User: The target is a bacterial B12-binding domain-containing protein.

Target sequence: MGKKIRVVIAKPGLDGHDVGAKVVALALKDAGMEVIYTGLHRTIEEIVKTALEEDADVIGLSIYSGAHLPLSKKLMDNLKDKGISDKLILVGGNIPSGDISKLKSYGVTEVFPIGSKFEKIAAFIQERVSKNEE

Starting minibinder: SPYEEDEERLILYVWLYFARMYKKRGGKSEEFKEIIYEAYQNIATLEGKERVLQTLKEMDPEAYEIVRKAIEEVKRERQ

Here is the predicted structure of the unmutated complex.
């Protein structure tokens, strides 16, 4: 219970729009979490490696490029291949409402499209990680 | 363009968030100022910049003043 929630925030692929990811990272830090922002253009393999090295509770992808389905599927397949099942997987950014159920079918825990309140993202993480720690 | 409207909407929400946090912190955050300006630069055209600022002004005039002042301060500092 004395350990901060650790969150990796990442922008995979060639997406150069990072202000949203920076704001989410700041909001989570303001909520008392430890946030590792990977920066731009990380491969899925690099993101997973970072999440393991940092002992992250949460992996959040920020995707504005339209590649959210294939990138999220690649993340979930990579985690499955490594036997990793203990992390919350969040996807946000420019996500059409019609793609949300598909993302969740891949195993994504929750989706936060443009317009999602940043405080609600923090609250979701706090709720779900606190239950897992008990 | 399919992404211009979405980006302008993102920036509007970013600015509303930082204006609220700025008020909550009693006007103390250099970090917020830089992110507000970075968002401003992400709008590609002057017309787009003016449109988002006008929308903010219509929605929340106090937030607009916070954002406008932050942008002006960063511009002045970088001259």
């Amino acid at each position: 219970m004395g350990k901060k929630i650790r969150v990796v925030i990442a922008k995979p692929g060639l997406d150069g729009h990072d202000v949203g990811a920076k704001v989410v990272a700041l909001a989570l830090k303001d909520a008392g979490m430890e946030v590792i922002y990977t920066g731009l253009h990380r491969t899925i393999e690099e993101i997973v490696k970072t999440a393991l090295e940092e002992d992250a509770d949460v992996i959040g992808l920020s995707i504005y490029s339209g590649a959210h389905l294939p990138l999220s599927k690649k993340l979930m397949d990579n985690l499955k291949d490594k036997g990793i099942s203990d992390k919350l997987i969040l996807v946000g950014g420019n996500i059409p409402s019609g793609d949300i159920s598909k993302l969740k079918s891949y195993g994504v825990t929750e989706v936060f499209p443009i317009g999602s309140k940043f405080e609600k993202i923090a609250a979701f993480i706090q709720e779900r990680v606190s239950k897992n720690e008990e | 363009s399919p992404y211009e409207e979405d980006e302008e909407r993102l920036i509007l929400y970013v600015w509303l968030y930082f204006a609220r946090m700025y008020k909550k912190r009693g006007g103390k955050s250099e970090e917020f100022k830089e992110i507000i300006y970075e968002a401003y630069q992400n709008i590609a055209t002057l017309e787009g910049k003016e449109r988002v600022l006008q929308t903010l002004k219509e929605m929340d005039p106090e937030a607009y003043e916070i954002v406008r002042k932050a942008i002006e301060e960063v511009k002045r500092e970088r001259q």

Reply: All structures and binding effects here are computed predictions, not measurements.

User: Does changing the binder with Tyr3→His and Glu38→Trp improve or worsen binding?

Reply: The prediction is that it worsens binding, so the starting design remains the incumbent. Helix 1 gets a smaller ring, and helix 2 trades an acid for a bulky aromatic. Neither design is placed reliably on the target, so contacts cannot explain the loss.

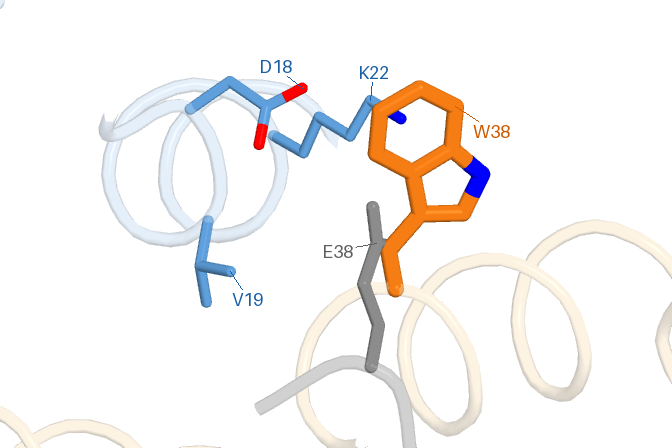
Glu38→Trp near target Asp18, Val19 and Lys22, with the old side chain gray, the new one orange and target residues blue. In every panel, a dashed line is a polar contact in that particular model; a bond that most other predictions lack is treated as absent in the text.

User: Should I expect Asp6→Glu to leave binding intact, or change it?

Reply: Expect a change for the worse. This helix 1 side chain keeps its charge and grows by one methylene, but with both poses uncertain, the cause is unclear.

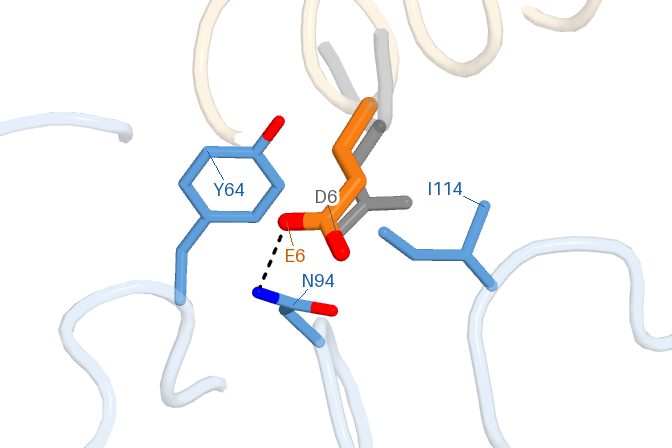
Asp6→Glu with target Tyr64, Asn94 and Ile114.

User: Is the variant with Phe18→Trp and Asn42→Tyr a downgrade from the incumbent?

Reply: Yes, a predicted downgrade. Position 18 in helix 1 and position 42 in helix 2 both gain aromatic bulk. No dependable pose shows whether either ring is accommodated.

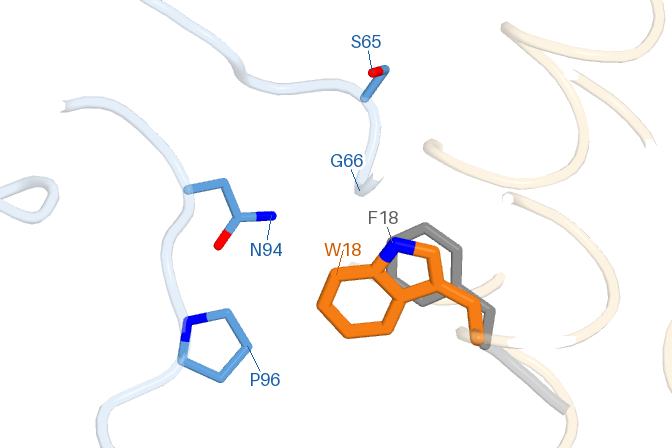
Phe18→Trp, with the old binder laid onto the new pose, near target Ser65, Gly66, Asn94 and Pro96.

User: Does the Tyr3→Met variant gain or lose affinity?

Reply: Neither; predicted affinity is about the same, and Tyr3 stays. A flexible thioether replaces the aromatic ring early in helix 1, and the binding geometry remains unresolved.

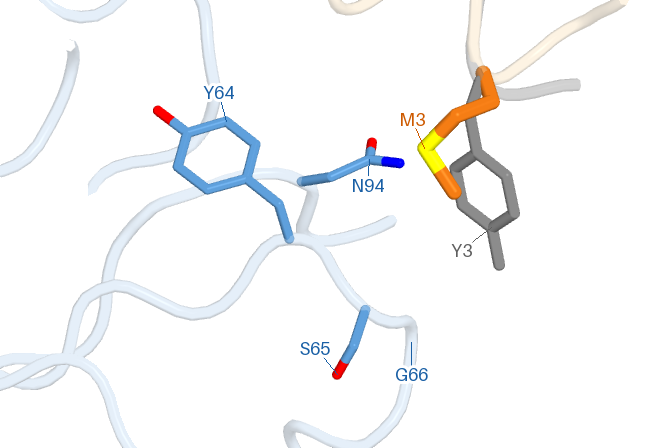
Tyr3→Met with target Tyr64, Ser65, Gly66 and Asn94.

User: Claim: Arg20→His with Met21→Asn makes a better binder than the incumbent. Agree or disagree?

Reply: Disagree; it is predicted to bind worse. Helix 1 gives up a long cation and a hydrophobic side chain for shorter polar ones. Either could matter, and there are no trustworthy contacts to compare.

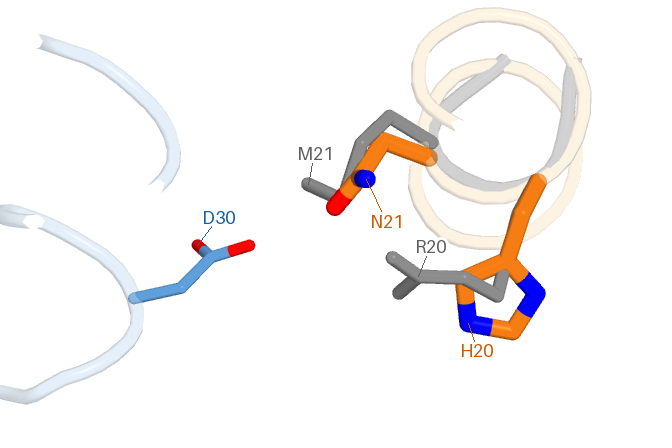
Arg20→His and Met21→Asn, with the old binder laid onto the new pose, near target Asp30.

User: Can you tell me whether Tyr17→Phe with Ala39→Pro improves or worsens binding?

Reply: It worsens modelled binding. Position 17 in helix 1 loses a hydroxyl, and helix 2 receives a proline, which lacks the backbone hydrogen that helices use for bonding. Distortion is plausible, but the pose is uncertain and neither change is isolated.

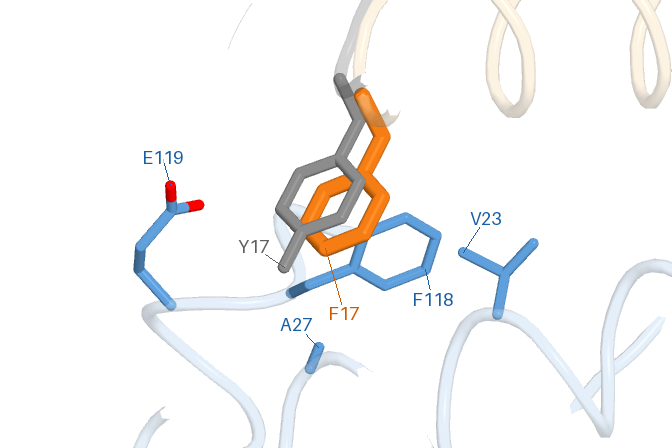
Tyr17→Phe with target Val23, Ala27, Phe118 and Glu119.

User: Would Glu38→Asp leave binding intact?

Reply: No, binding is expected to weaken. The helix 2 acid keeps its charge but shortens, so reach or aspartate's lower helix propensity may matter. No settled pose confirms either idea.

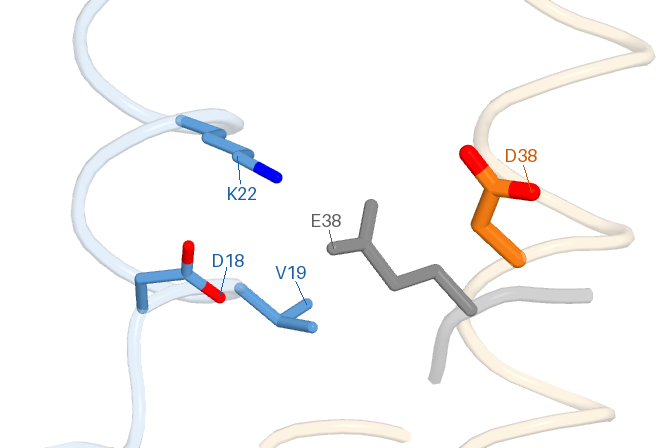
Glu38→Asp with target Asp18, Val19 and Lys22.

User: Should the Ala39→Phe variant be considered a downgrade?

Reply: Yes, a computed downgrade. A large ring replaces a methyl group in helix 2. Space may be limited there, though the binder's placement is too doubtful to show it.

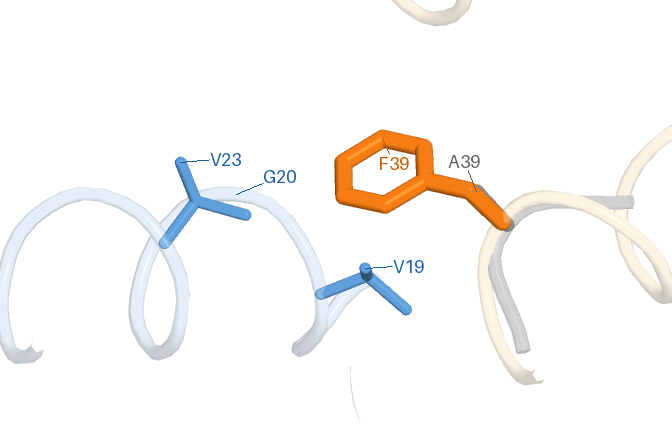
Ala39→Phe with target Val19, Gly20 and Val23.

User: Explain whether the variant with Tyr17→Lys and Arg20→Asn gains or loses affinity.

Reply: It loses predicted affinity, leaving the starting design as the incumbent. Helix 1 sheds an aromatic ring, and a positive charge moves by about a turn. Without a credible pose, the loss cannot be traced to a contact.

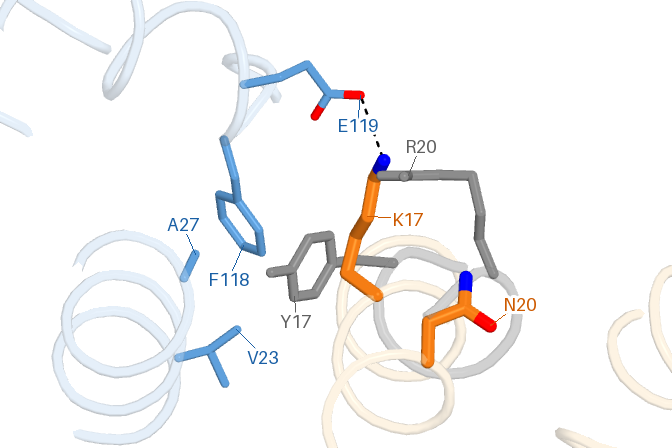
Tyr17→Lys and Arg20→Asn with target Val23, Ala27, Phe118 and Glu119.

User: Claim: the variant with Asp6→Ala and Asn42→Glu binds better. Agree or disagree?

Reply: Agree; it is predicted to bind better and becomes the incumbent, now with a well-defined pose. Binder Ala6 only grazes target Asn94 and Ile114. Binder Glu42 rests against target His17 and Val19, despite the nearby negative charge of target Asp18. Both new residues favor helices more than the old ones, which may help, but neither can be credited alone.

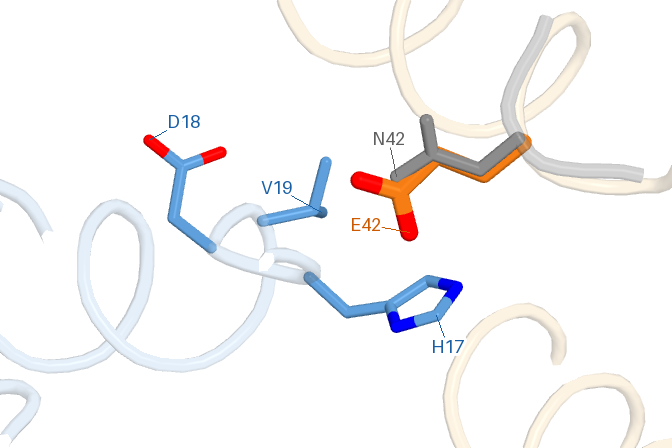
Asn42→Glu with target His17, Asp18 and Val19.

User: Does Glu7→Lys with Ile35→Val improve or worsen binding?

Reply: It greatly worsens predicted binding. In the incumbent, Glu7 in helix 1 brushes target His17, and Ile35 in helix 2 lightly meets target Val23 and Leu26. With the charge reversed and the hydrophobic side chain shortened, the pose becomes unreliable. Such faint contacts do not readily explain so large a loss.

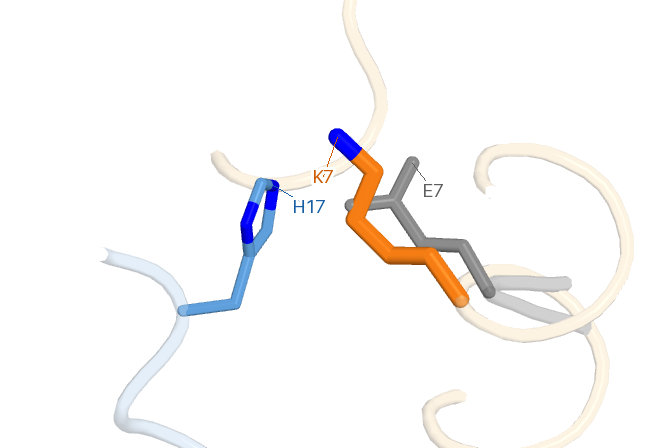
Glu7→Lys with target His17.

User: Should I expect Glu38→Asp with Glu42→Ile to change binding?

Reply: Yes, expect it to become far worse. Binder Glu38 forms a salt bridge with target Lys22 while lying near target Asp18, and binder Glu42 sits against target His17 and Val19. The variant has no clear placement. The shorter acid may miss the lysine, and isoleucine may suit this partly polar patch poorly.

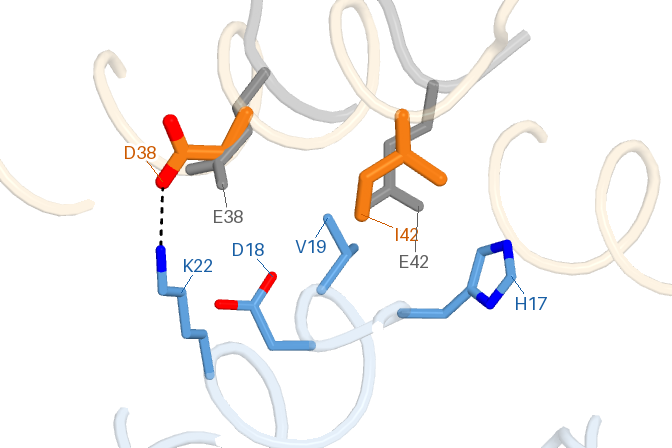
Glu42→Ile and Glu38→Asp with target His17, Asp18, Val19 and Lys22.

User: Is the Phe18→Leu variant a downgrade from the incumbent?

Reply: No, it is a large predicted upgrade and the new incumbent. Binder Phe18 contacts Val23 and Leu26 on a target helix, whereas Leu18 keeps only Val23. Elsewhere, binder Tyr13 gains contact with target Ile114. The smaller side chain may let helix 1 seat better, consistent with the earlier loss in the variant containing bulky Trp18.

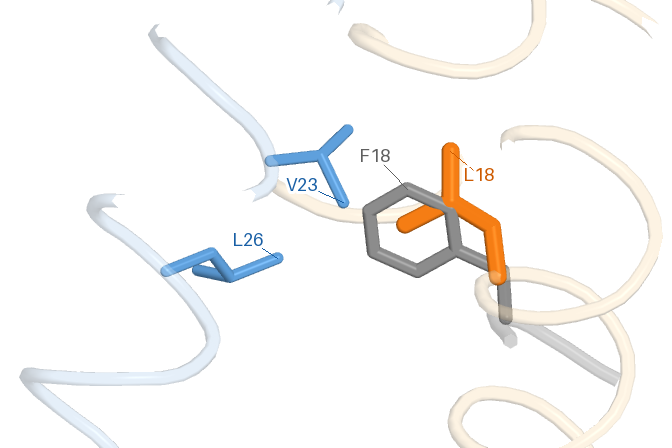
Phe18→Leu with target Val23 and Leu26.

User: Does the Arg20→Lys variant gain or lose affinity?

Reply: Neither; computed affinity is essentially conserved, and Arg20 stays. Both side chains form a salt bridge with target Glu119, suggesting that either long cation serves here.

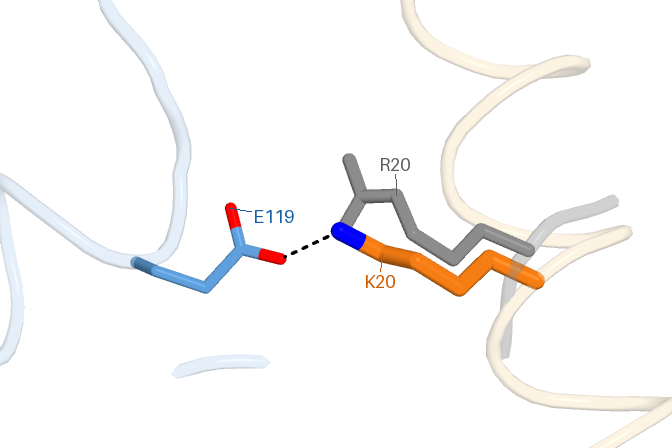
Arg20→Lys with target Glu119.

User: Claim: Leu10→Tyr with Phe32→Met makes a better binder. Agree or disagree?

Reply: Disagree; it is predicted to bind far worse. In helix 1, Tyr10 keeps leucine's contacts with target Gly20 and Tyr64, reaches target Ile114, and hydrogen-bonds to the target backbone at Val19 and Gly20. In helix 2, Met32 meets target Leu26 as Phe32 does.

However, binder Glu7 loses its hydrogen bond to target His17, binder Arg9 leaves target Ile114, and binder Glu42 loses its hydrogen bond to the backbone of target Asp18. The larger tyrosine may make its new bonds by displacing the surrounding interface, though methionine could share the blame.

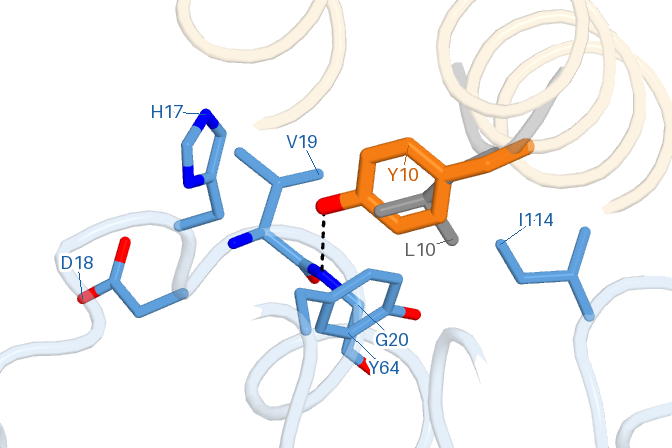
Leu10→Tyr with target His17, Asp18, Val19, Gly20, Tyr64 and Ile114.

User: Can you tell me whether Glu7→Ile with Phe32→Ile improves or worsens binding?

Reply: It improves predicted binding, and this variant becomes the incumbent. Binder position 7 exchanges a hydrogen bond to target His17 for packing against that residue, while position 32 retains only a glancing contact with target Leu26. Nonpolar contact may suit the histidine, or less bulk at 32 may ease the fit; the pair does not separate these effects.

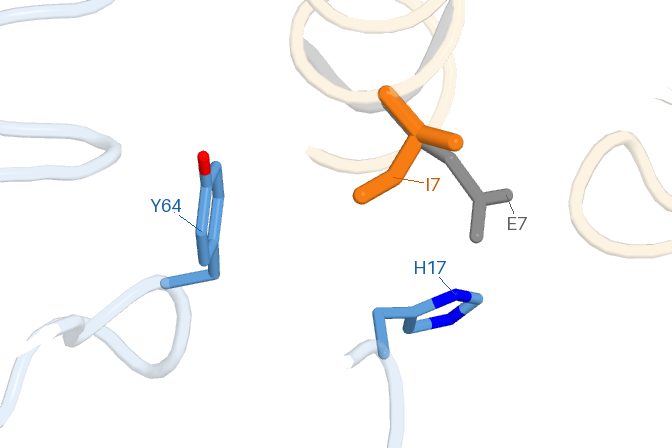
Glu7→Ile with target His17 and Tyr64.

User: Should I expect Ala39→Leu to leave binding intact, or change it?

Reply: Expect a large change for the worse, so Ala39 stays. Its methyl nestles against target Val19, and with leucine the pose is no longer dependable. A tight space is the likely reason, which fits the loss with phenylalanine; proline may instead disturb the helix.

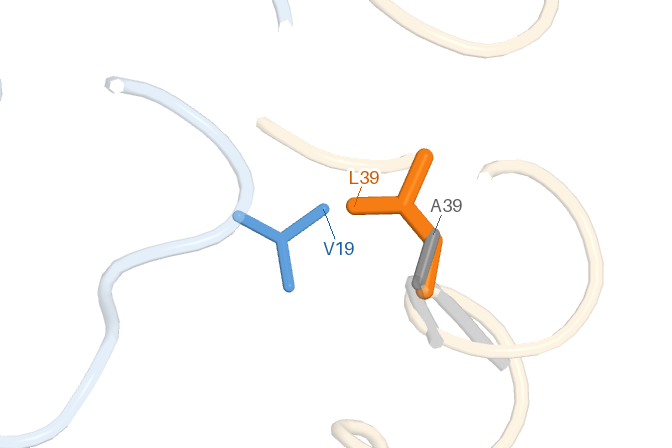
Ala39→Leu with target Val19.

User: Which design ranks best overall?

Reply: The one carrying Asp6→Ala, Glu7→Ile, Phe18→Leu, Phe32→Ile and Asn42→Glu. It is predicted to bind far better than the start, with a confidently modelled interface.

Its sequence: SPYEEAIERLILYVWLYLARMYKKRGGKSEEIKEIIYEAYQEIATLEGKERVLQTLKEMDPEAYEIVRKAIEEVKRERQ

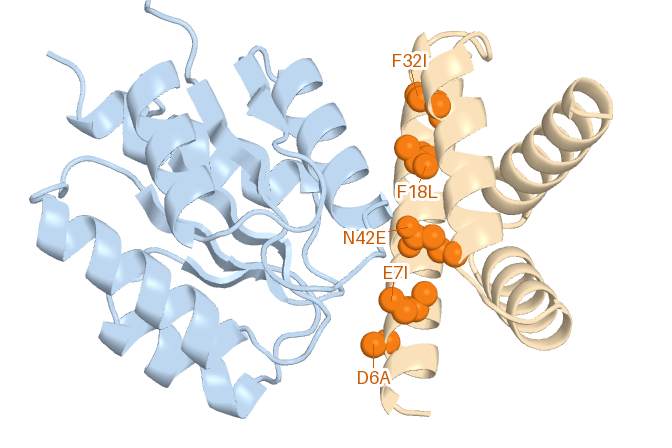
The final complex, with the target pale blue, the binder pale orange and side chains that differ from the start as orange spheres.

User: What does this target want from a binder?

Reply: The predictions favor a closely fitted hydrophobic face. Binder Leu10, Val14, Leu18 and Ala39 cover the target helix around Val19, Gly20 and Val23, while the ring of binder Tyr17 spans target Val23, Ala27, Phe118 and Glu119. Binder Tyr3 and Ile7 meet target loop residue His17, with Tyr3 hydrogen-bonding to it, and binder Arg9, Leu10 and Tyr13 lie against target Ile114.

Around that face, they favor long charged side chains. Binder Arg20, Arg25 and Glu38 pair with target Glu119, Asp30 and Lys22 respectively, and lysine also serves at 20. Binder Glu42 hydrogen-bonds to target His17 and the target backbone at Asp18 and Val19.

Single changes give the clearest predicted preferences: leucine over phenylalanine at 18, glutamate over aspartate at 38, and alanine over bulky residues at 39. Paired changes argue more tentatively against lysine at 7, tyrosine at 10, proline at 39 and isoleucine at 42.